# Designing a minibinder for ribosomal protein uS4

The target is small ribosomal subunit protein uS4 from Methylobacillus flagellatus.

Target sequence: MSRFTGPRLKVMRALGIDLPGLSRKTIEARPTPPGQHGAKNTRRKKSDFGVKLQEKQKLRFNYGLSEKQLRRLMVDARKGKSPTGETLLQLLERRLDNVVFRAGFAPTIAAARQLVTHRHVMLNGKSVNIPSIRVRVGDEISLKASSTKLPIVVETLANPPLTRPEWISWAEQSQQAKVAHLPAAEDVPFPVDVQQVVEYYANRL

Starting binder: DQAEANMYATFDEYYALMDEAEETGVKPHKSPEILAKFDAMVQAMRDAGHTEDEIADMMEPVRNMQRALFGMTPEDVQ

Predicted structure:
Amino acid sequence: MSRFTGPRLKVMRALGIDLPGLSRKTIEARPTPPGQHGAKNTRRKKSDFGVKLQEKQKLRFNYGLSEKQLRRLMVDARKGKSPTGETLLQLLERRLDNVVFRAGFAPTIAAARQLVTHRHVMLNGKSVNIPSIRVRVGDEISLKASSTKLPIVVETLANPPLTRPEWISWAEQSQQAKVAHLPAAEDVPFPVDVQQVVEYYANRL
Amino acid sequence: DQAEANMYATFDEYYALMDEAEETGVKPHKSPEILAKFDAMVQAMRDAGHTEDEIADMMEPVRNMQRALFGMTPEDVQ
Repeated sequence: MSRFTGPRLKVMRALGIDLPGLSRKTIEARPTPPGQHGAKNTRRKKSDFGVKLQEKQKLRFNYGLSEKQLRRLMVDARKGKSPTGETLLQLLERRLDNVVFRAGFAPTIAAARQLVTHRHVMLNGKSVNIPSIRVRVGDEISLKASSTKLPIVVETLANPPLTRPEWISWAEQSQQAKVAHLPAAEDVPFPVDVQQVVEYYANRL
Repeated sequence: DQAEANMYATFDEYYALMDEAEETGVKPHKSPEILAKFDAMVQAMRDAGHTEDEIADMMEPVRNMQRALFGMTPEDVQ
């Protein structure tokens, strides 16, 4: 999966949206379904089910999650007193692999996940390898000193795919990200109607 | 509404199989299990009372995603 780049653009075209966690590339001027240039049948109707399914798939593909992983996060999001949709988005953004991506260390979440699983990432001064770690306020994320020289890291820090969100503070001298506060729903870097996702799972967890 | 719940469950099972196929490199059109689940998904929509036109609309994002990921659907092979 991590070495296969061809279907990422096709996935984004099928969903009609750029997904920054999935690819640095963009669907050009037109968010159309996959096909020849995508001009034919660009106005296909979507059922209520199809809308819910597509919004759910945006989350899965942007954050690089299996269906089981997303269902687990949805279960967790329902446990709190806060609105489920906002909580789900917060839990997604708080994943360590996503934070490594949002900090600018890697060009996609898949690449960031690889940095984590190969123990290039330091969390509060300790090497970690679990991409699903749920970061907390005050957590400090950096790379091993030897890992800061990896070409993918150097290239990404020089030309990051996104501006760092305001909930991540950055110390340039030490190349360290710190979680300043919890992310909000509006910090998600692509449009998603999370209520459709909540409704997709409404009676099935 | 048991039929509606069953319909959603078949979609969840289908996507679990598709996630596994993506991880392992198995092509969906060459997997008897995925082909059977695709058919079960369509039948569950019929059992829930959806018309063929509604099923086509509901299945369009499924087909589009499968083509995007793998180049074809089980339906394309059949």

Every structure and outcome here is a computed prediction, untested by experiment.

## Mutant 1

Q: Binder Asp12 forms salt bridges with target Arg71 and Arg204, hydrogen-bonds to Tyr200 and lies near the like-charged Glu67. Binder Glu22 touches target Met1. Is D12W+E22F predicted to at least match the starting baseline?

A: No, it falls short, and neither new residue can be placed reliably. Losing the salt bridges may hurt, but the swaps cannot be judged separately.

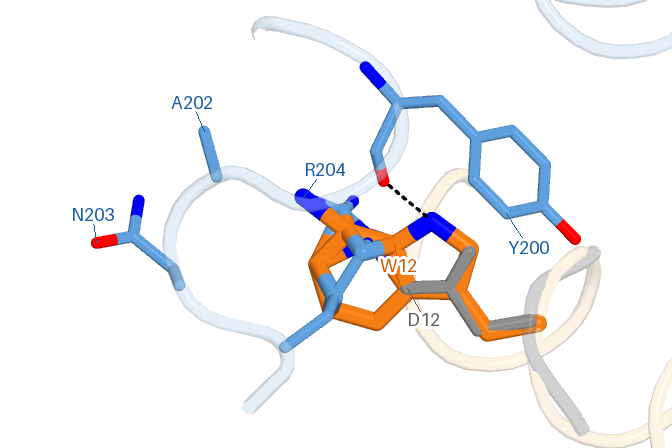
D12W near target Tyr200 and Arg204, with the old binder overlaid on the new pose (old side chain gray, new orange, target blue). Dashes in these pictures mark polar contacts in a single prediction; the discussion ignores those that don't recur across predictions.

## Mutant 2

Q: Binder Glu22, in helix 1, rests against target Met1. True or false: E22Q weakens predicted binding.

A: False, predicted binding strengthens, and E22Q joins the baseline. Gln22 only grazes target Phe4, Thr5 and Gly6, while binder Asp57 gains a salt bridge to target Arg44. A neutral amide may suit the target's N-terminal loop better than a charge.

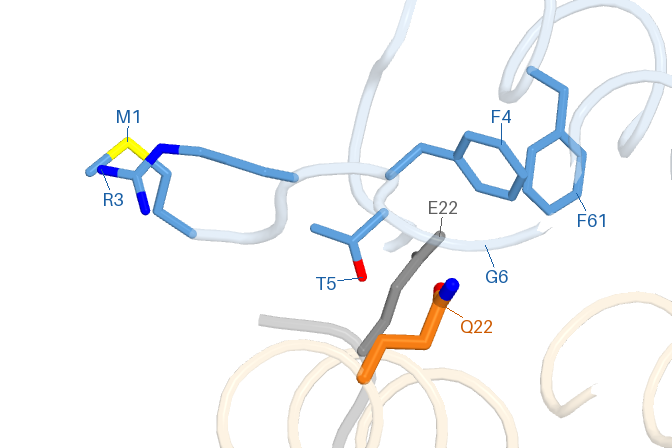
E22Q beside target Met1, Phe4, Thr5 and Gly6.

## Mutant 3

Q: Binder Pro61, in helix 3, touches target Gln54. Does P61F improve modelled binding?

A: Yes, and it is kept. The binder shifts, bringing its Phe61 against target Leu15, its Phe11 and Met58 against target Leu53, and its Tyr15 against target Gln57. A larger hydrophobic group probably fills the space better, and removing proline may steady the helix.

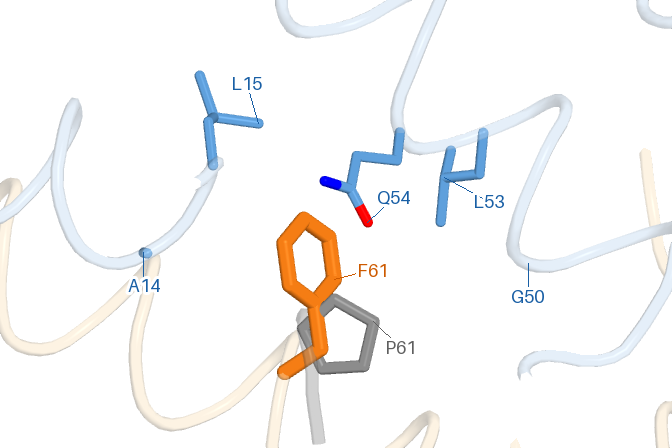
P61F among target Leu15, Leu53 and Gln54.

## Mutant 4

Q: Binder Met7, in helix 1, lies against target Phe49. Is M7Y expected to clear the bar set by the baseline?

A: No, it falls far short. The binder docks differently, with Tyr7 hydrogen-bonding to target Tyr200. A rigid ring may not fit where flexible methionine does.

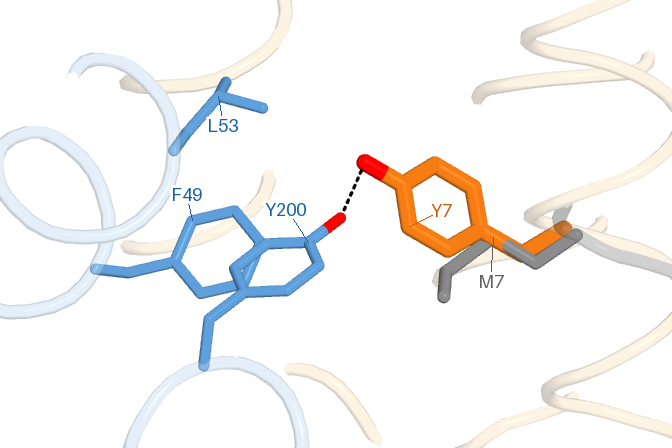
M7Y near target Phe49, Leu53 and Tyr200, with the old binder overlaid on the new pose.

## Mutant 5

Q: Take binder Met7 again, with its contact to target Phe49. True or false: M7H makes a weaker binder in the model.

A: True. His7 still meets Phe49, and binder Glu60 pairs with target Lys40, but contacts elsewhere with target Arg71, Gln57 and Leu53 are lost. A polar ring seems a poor substitute for methionine here.

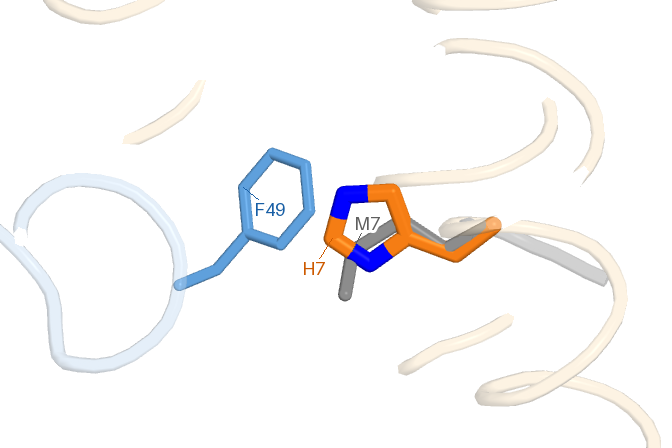
M7H beside target Phe49.

## Mutant 6

Q: Binder Tyr8, in helix 1, contacts target Phe49, Tyr200 and Arg204. Is Y8L predicted to make the binder stick better?

A: No, predicted binding worsens. Leu8 keeps Phe49 and Arg204 but misses Tyr200. Binder Asp12 also loses target Tyr200, and binder Asp19 loses its salt bridge to target Arg60. In this baseline, those indirect losses may matter more than the ring itself.

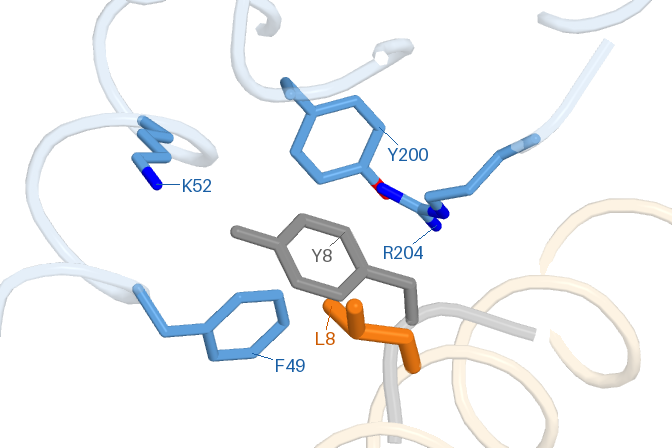
Y8L among target Phe49, Tyr200 and Arg204.

## Mutant 7

Q: Binder Arg67, in helix 3, makes no lasting contact with the target. Is R67Y predicted to be at least as good as the baseline?

A: Yes, it surpasses the baseline and replaces it. Tyr67 has no consistent partner either, though binder Tyr15 gains target Glu67 and binder Phe61 gains target Gln54. The contacts offer no direct explanation.

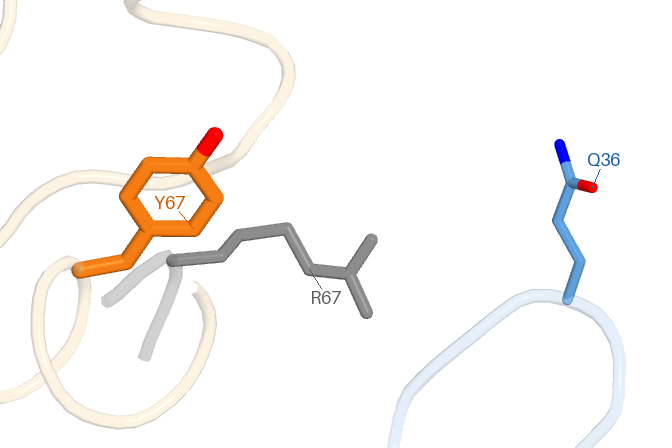
R67Y with target Gln36.

## Mutant 8

Q: Binder Met65, in helix 3, nestles against target Val11, Leu15 and Phe61. True or false: M65A weakens computed binding.

A: Probably true, so the baseline stands. The pose shifts, and Ala65 retains only target Phe61. A methyl group may be too short to engage this patch well.

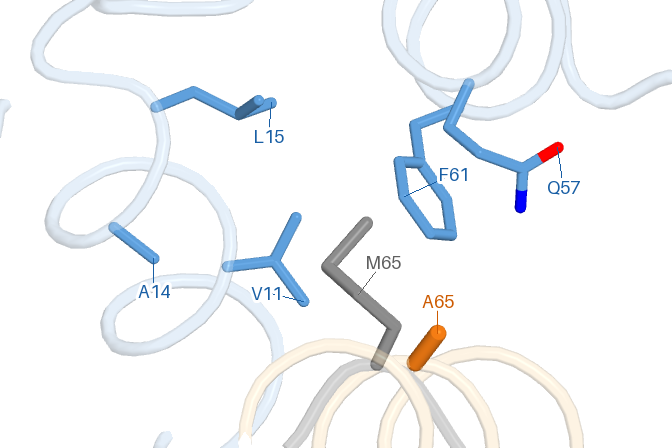
M65A near target Val11, Leu15 and Phe61.

## Mutant 9

Q: Binder Phe11, in helix 1, presses on target Phe49 and Leu53. Does F11V tighten predicted binding?

A: No, it makes it far worse. Val11 reaches only Phe49, and binder Asp12 loses its salt bridges to target Arg71 and Arg204. The large ring probably seats helix 1 by spanning both hydrophobic residues.

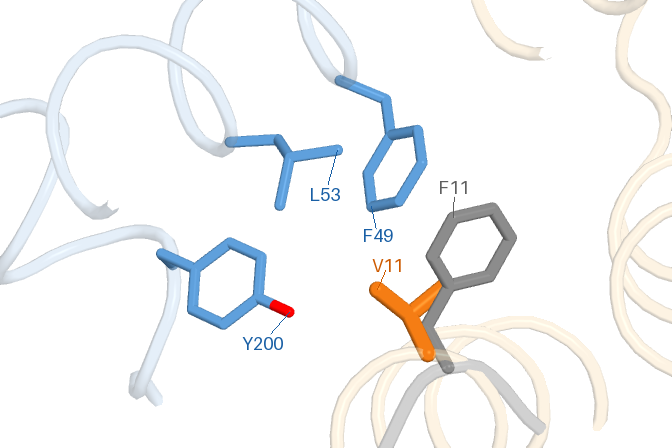
F11V near target Phe49, Leu53 and Tyr200.

## Mutant 10

Q: Binder Phe61 now touches target Ala14, Leu15, Gln54 and Gln57. Is F61W expected to meet the baseline's standard?

A: Yes, it roughly matches it, but is not adopted. In a shifted pose, Trp61 hydrogen-bonds to the backbone of target Ala14 and contacts Leu15, Leu53, Gln54 and Gln57. The site seems to accept extra bulk without rewarding it.

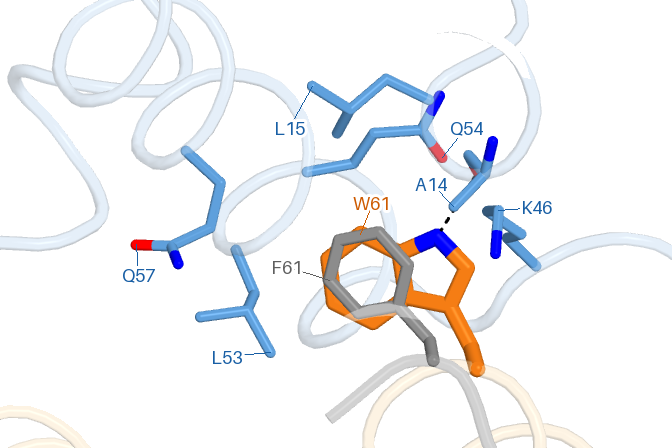
F61W among target Ala14, Leu15, Leu53, Gln54 and Gln57.

## Mutant 11

Q: Binder Met58, in helix 3, sits against target Phe49 and Leu53. True or false: M58F lowers predicted affinity.

A: True, and by a large margin. No dependable pose emerges, so the new contacts are unknown. The stiff, bulky ring plausibly crowds this part of the interface.

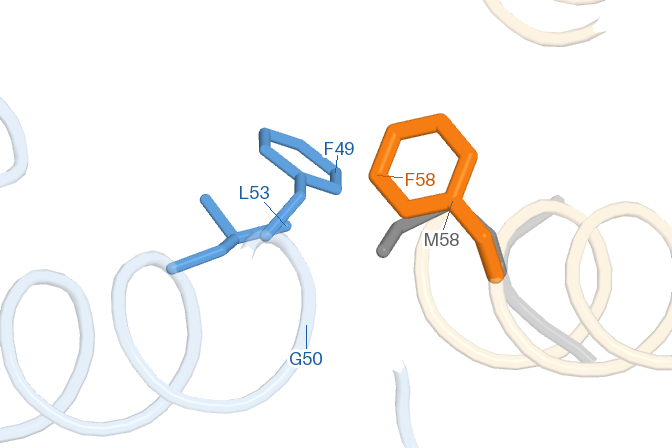
M58F with target Phe49, Gly50 and Leu53.

## Mutant 12

Q: Binder Ala16, in helix 1, has no regular target partner, while binder Met65 touches target Val11, Leu15 and Phe61. Does A16D+M65E improve modelled binding?

A: Yes, and both swaps enter the baseline. Asp16 touches target Lys68 and takes over the salt bridge to target Arg71 from binder Asp12. Glu65 hydrogen-bonds to target Gln57 and still lies against target Phe61. Either new polar interaction could explain the gain.

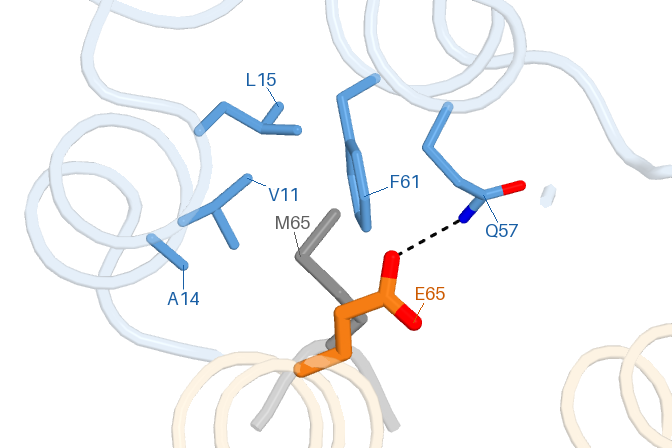
M65E near target Val11, Leu15, Gln57 and Phe61.

## Mutant 13

Q: Binder Phe61 contacts target Ala14, Leu15, Leu53, Gln54 and Gln57. Is F61M predicted to hold its own against the baseline?

A: Yes, it comes out about level, and phenylalanine stays. The binder shifts, with Met61 touching just Ala14 and Leu53. The position appears to need a sizeable hydrophobic group, aromatic or not.

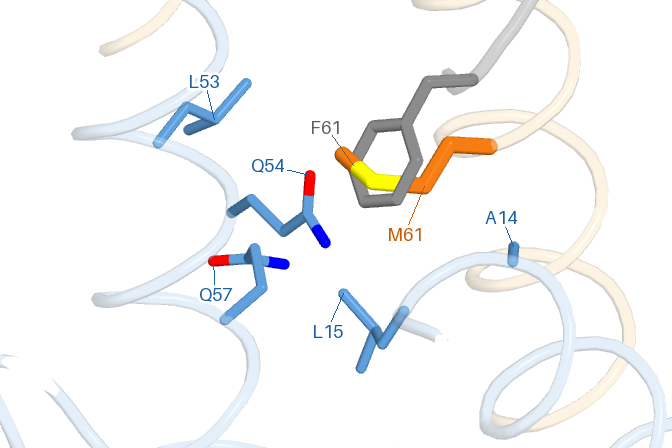
F61M among target Ala14, Leu15 and Leu53.

## Mutant 14

Q: Binder Glu65 hydrogen-bonds to target Gln57 and touches target Phe61. A turn along helix 3, binder Leu69 contacts target Phe4 and Phe61, and its backbone hydrogen-bonds to target Thr5 and Gly6. True or false: E65M+L69I weakens predicted binding.

A: True. Met65 meets target Ala14, Leu15 and Phe61, while Ile69 keeps only target Phe61. The cost could come from the lost Gln57 bond, the lost loop contacts or both.

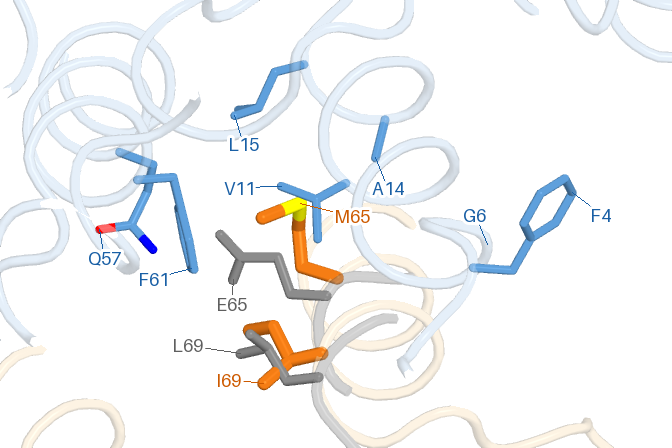
E65M+L69I near target Phe4, Leu15, Gln57 and Phe61.

## Mutant 15

Q: Binder Met58 now lies against target Phe49, Gly50 and Leu53. Is M58V expected to make the binder stick better?

A: Yes, slightly, and it is carried forward. Val58 touches only target Phe49, which binder Met45 in helix 2 now reaches too. Together with M58F, this suggests limited room that suits a compact side chain.

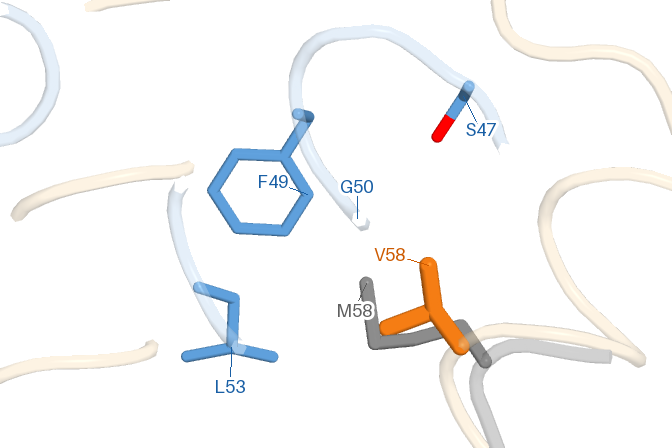
M58V beside target Phe49, Gly50 and Leu53.

## Mutant 16

Q: Binder Tyr15, in helix 1, spans target Leu53, Gln57 and Glu67. Does Y15L at least equal the baseline in predicted binding?

A: No, it falls short. Leu15 retains only Glu67, and binder Asp16 loses target Lys68. Leucine probably lacks the reach to bridge these two target helices.

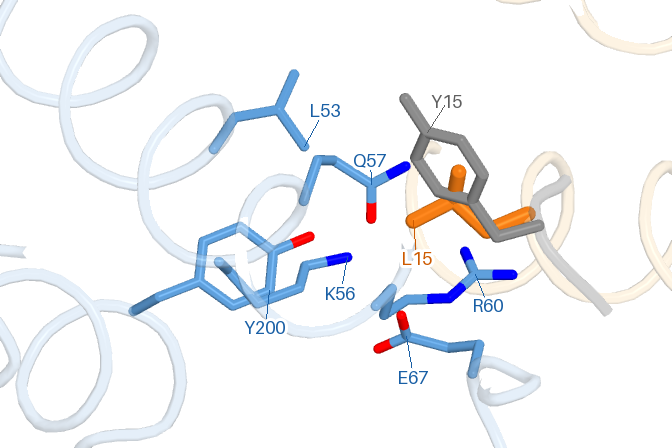
Y15L among target Leu53, Gln57 and Glu67.

## Mutant 17

Q: Binder Tyr8 still touches target Phe49, Tyr200 and Arg204. True or false: on the current baseline, Y8L weakens modelled binding.

A: False; it barely shifts, and Tyr8 stays. Leu8 again misses Tyr200, but this time binder Asp19 keeps target Arg60, and binder Asp12 has no bond to Tyr200 to lose. That may explain the difference from mutant 6.

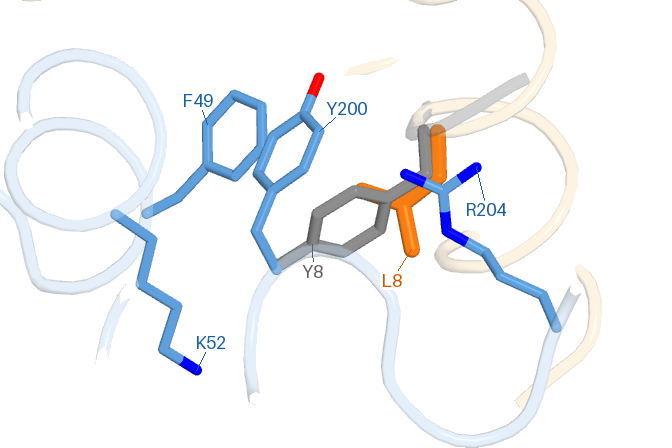
Y8L beside target Phe49, Lys52, Tyr200 and Arg204.

## What the target wants

The best design carries A16D+E22Q+M58V+P61F+M65E+R67Y. It is predicted to bind far better than the start, with a confidently modelled interface.

Final binder: DQAEANMYATFDEYYDLMDEAQETGVKPHKSPEILAKFDAMVQAMRDAGHTEDEIADVMEFVRNEQYALFGMTPEDVQ

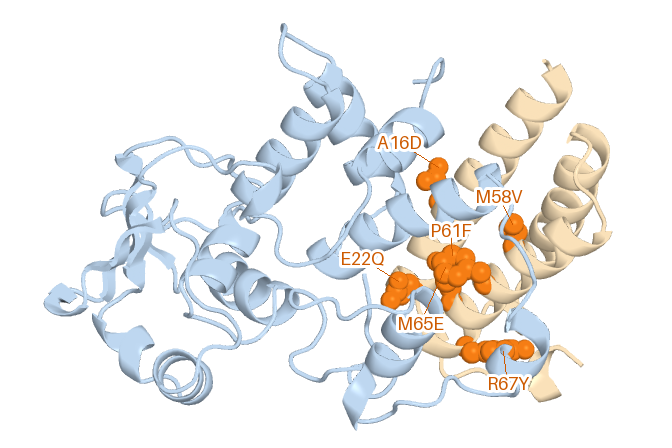
The final complex, with the target pale blue, the binder pale orange and side chains that differ from the start as orange spheres.

The predictions favor a hydrophobic core around target Phe49 and Leu53, built from the binder's flexible Met7, aromatic Phe11 and Tyr15, and compact Val58. Binder position 61 wants a large hydrophobic side chain near target Ala14 and Leu15, with phenylalanine, tryptophan and methionine about equal. Tyrosine is the safer choice at binder position 8, though leucine can serve in some contexts.

Around that core, they favor acidic binder residues at 12, 16 and 19, facing target Arg204, Arg71 and Arg60 respectively, and binder Glu65 facing target Gln57. The evidence for 12, 16 and Glu65 comes from paired swaps, and for 19 from contacts alone. Binder Gln22 and Tyr67 also help, for less clear reasons.

On the binder, the predictions argue against polar rings at 7, a bulky ring at 58, proline at 61, and smaller side chains at 11, 15 and probably 65.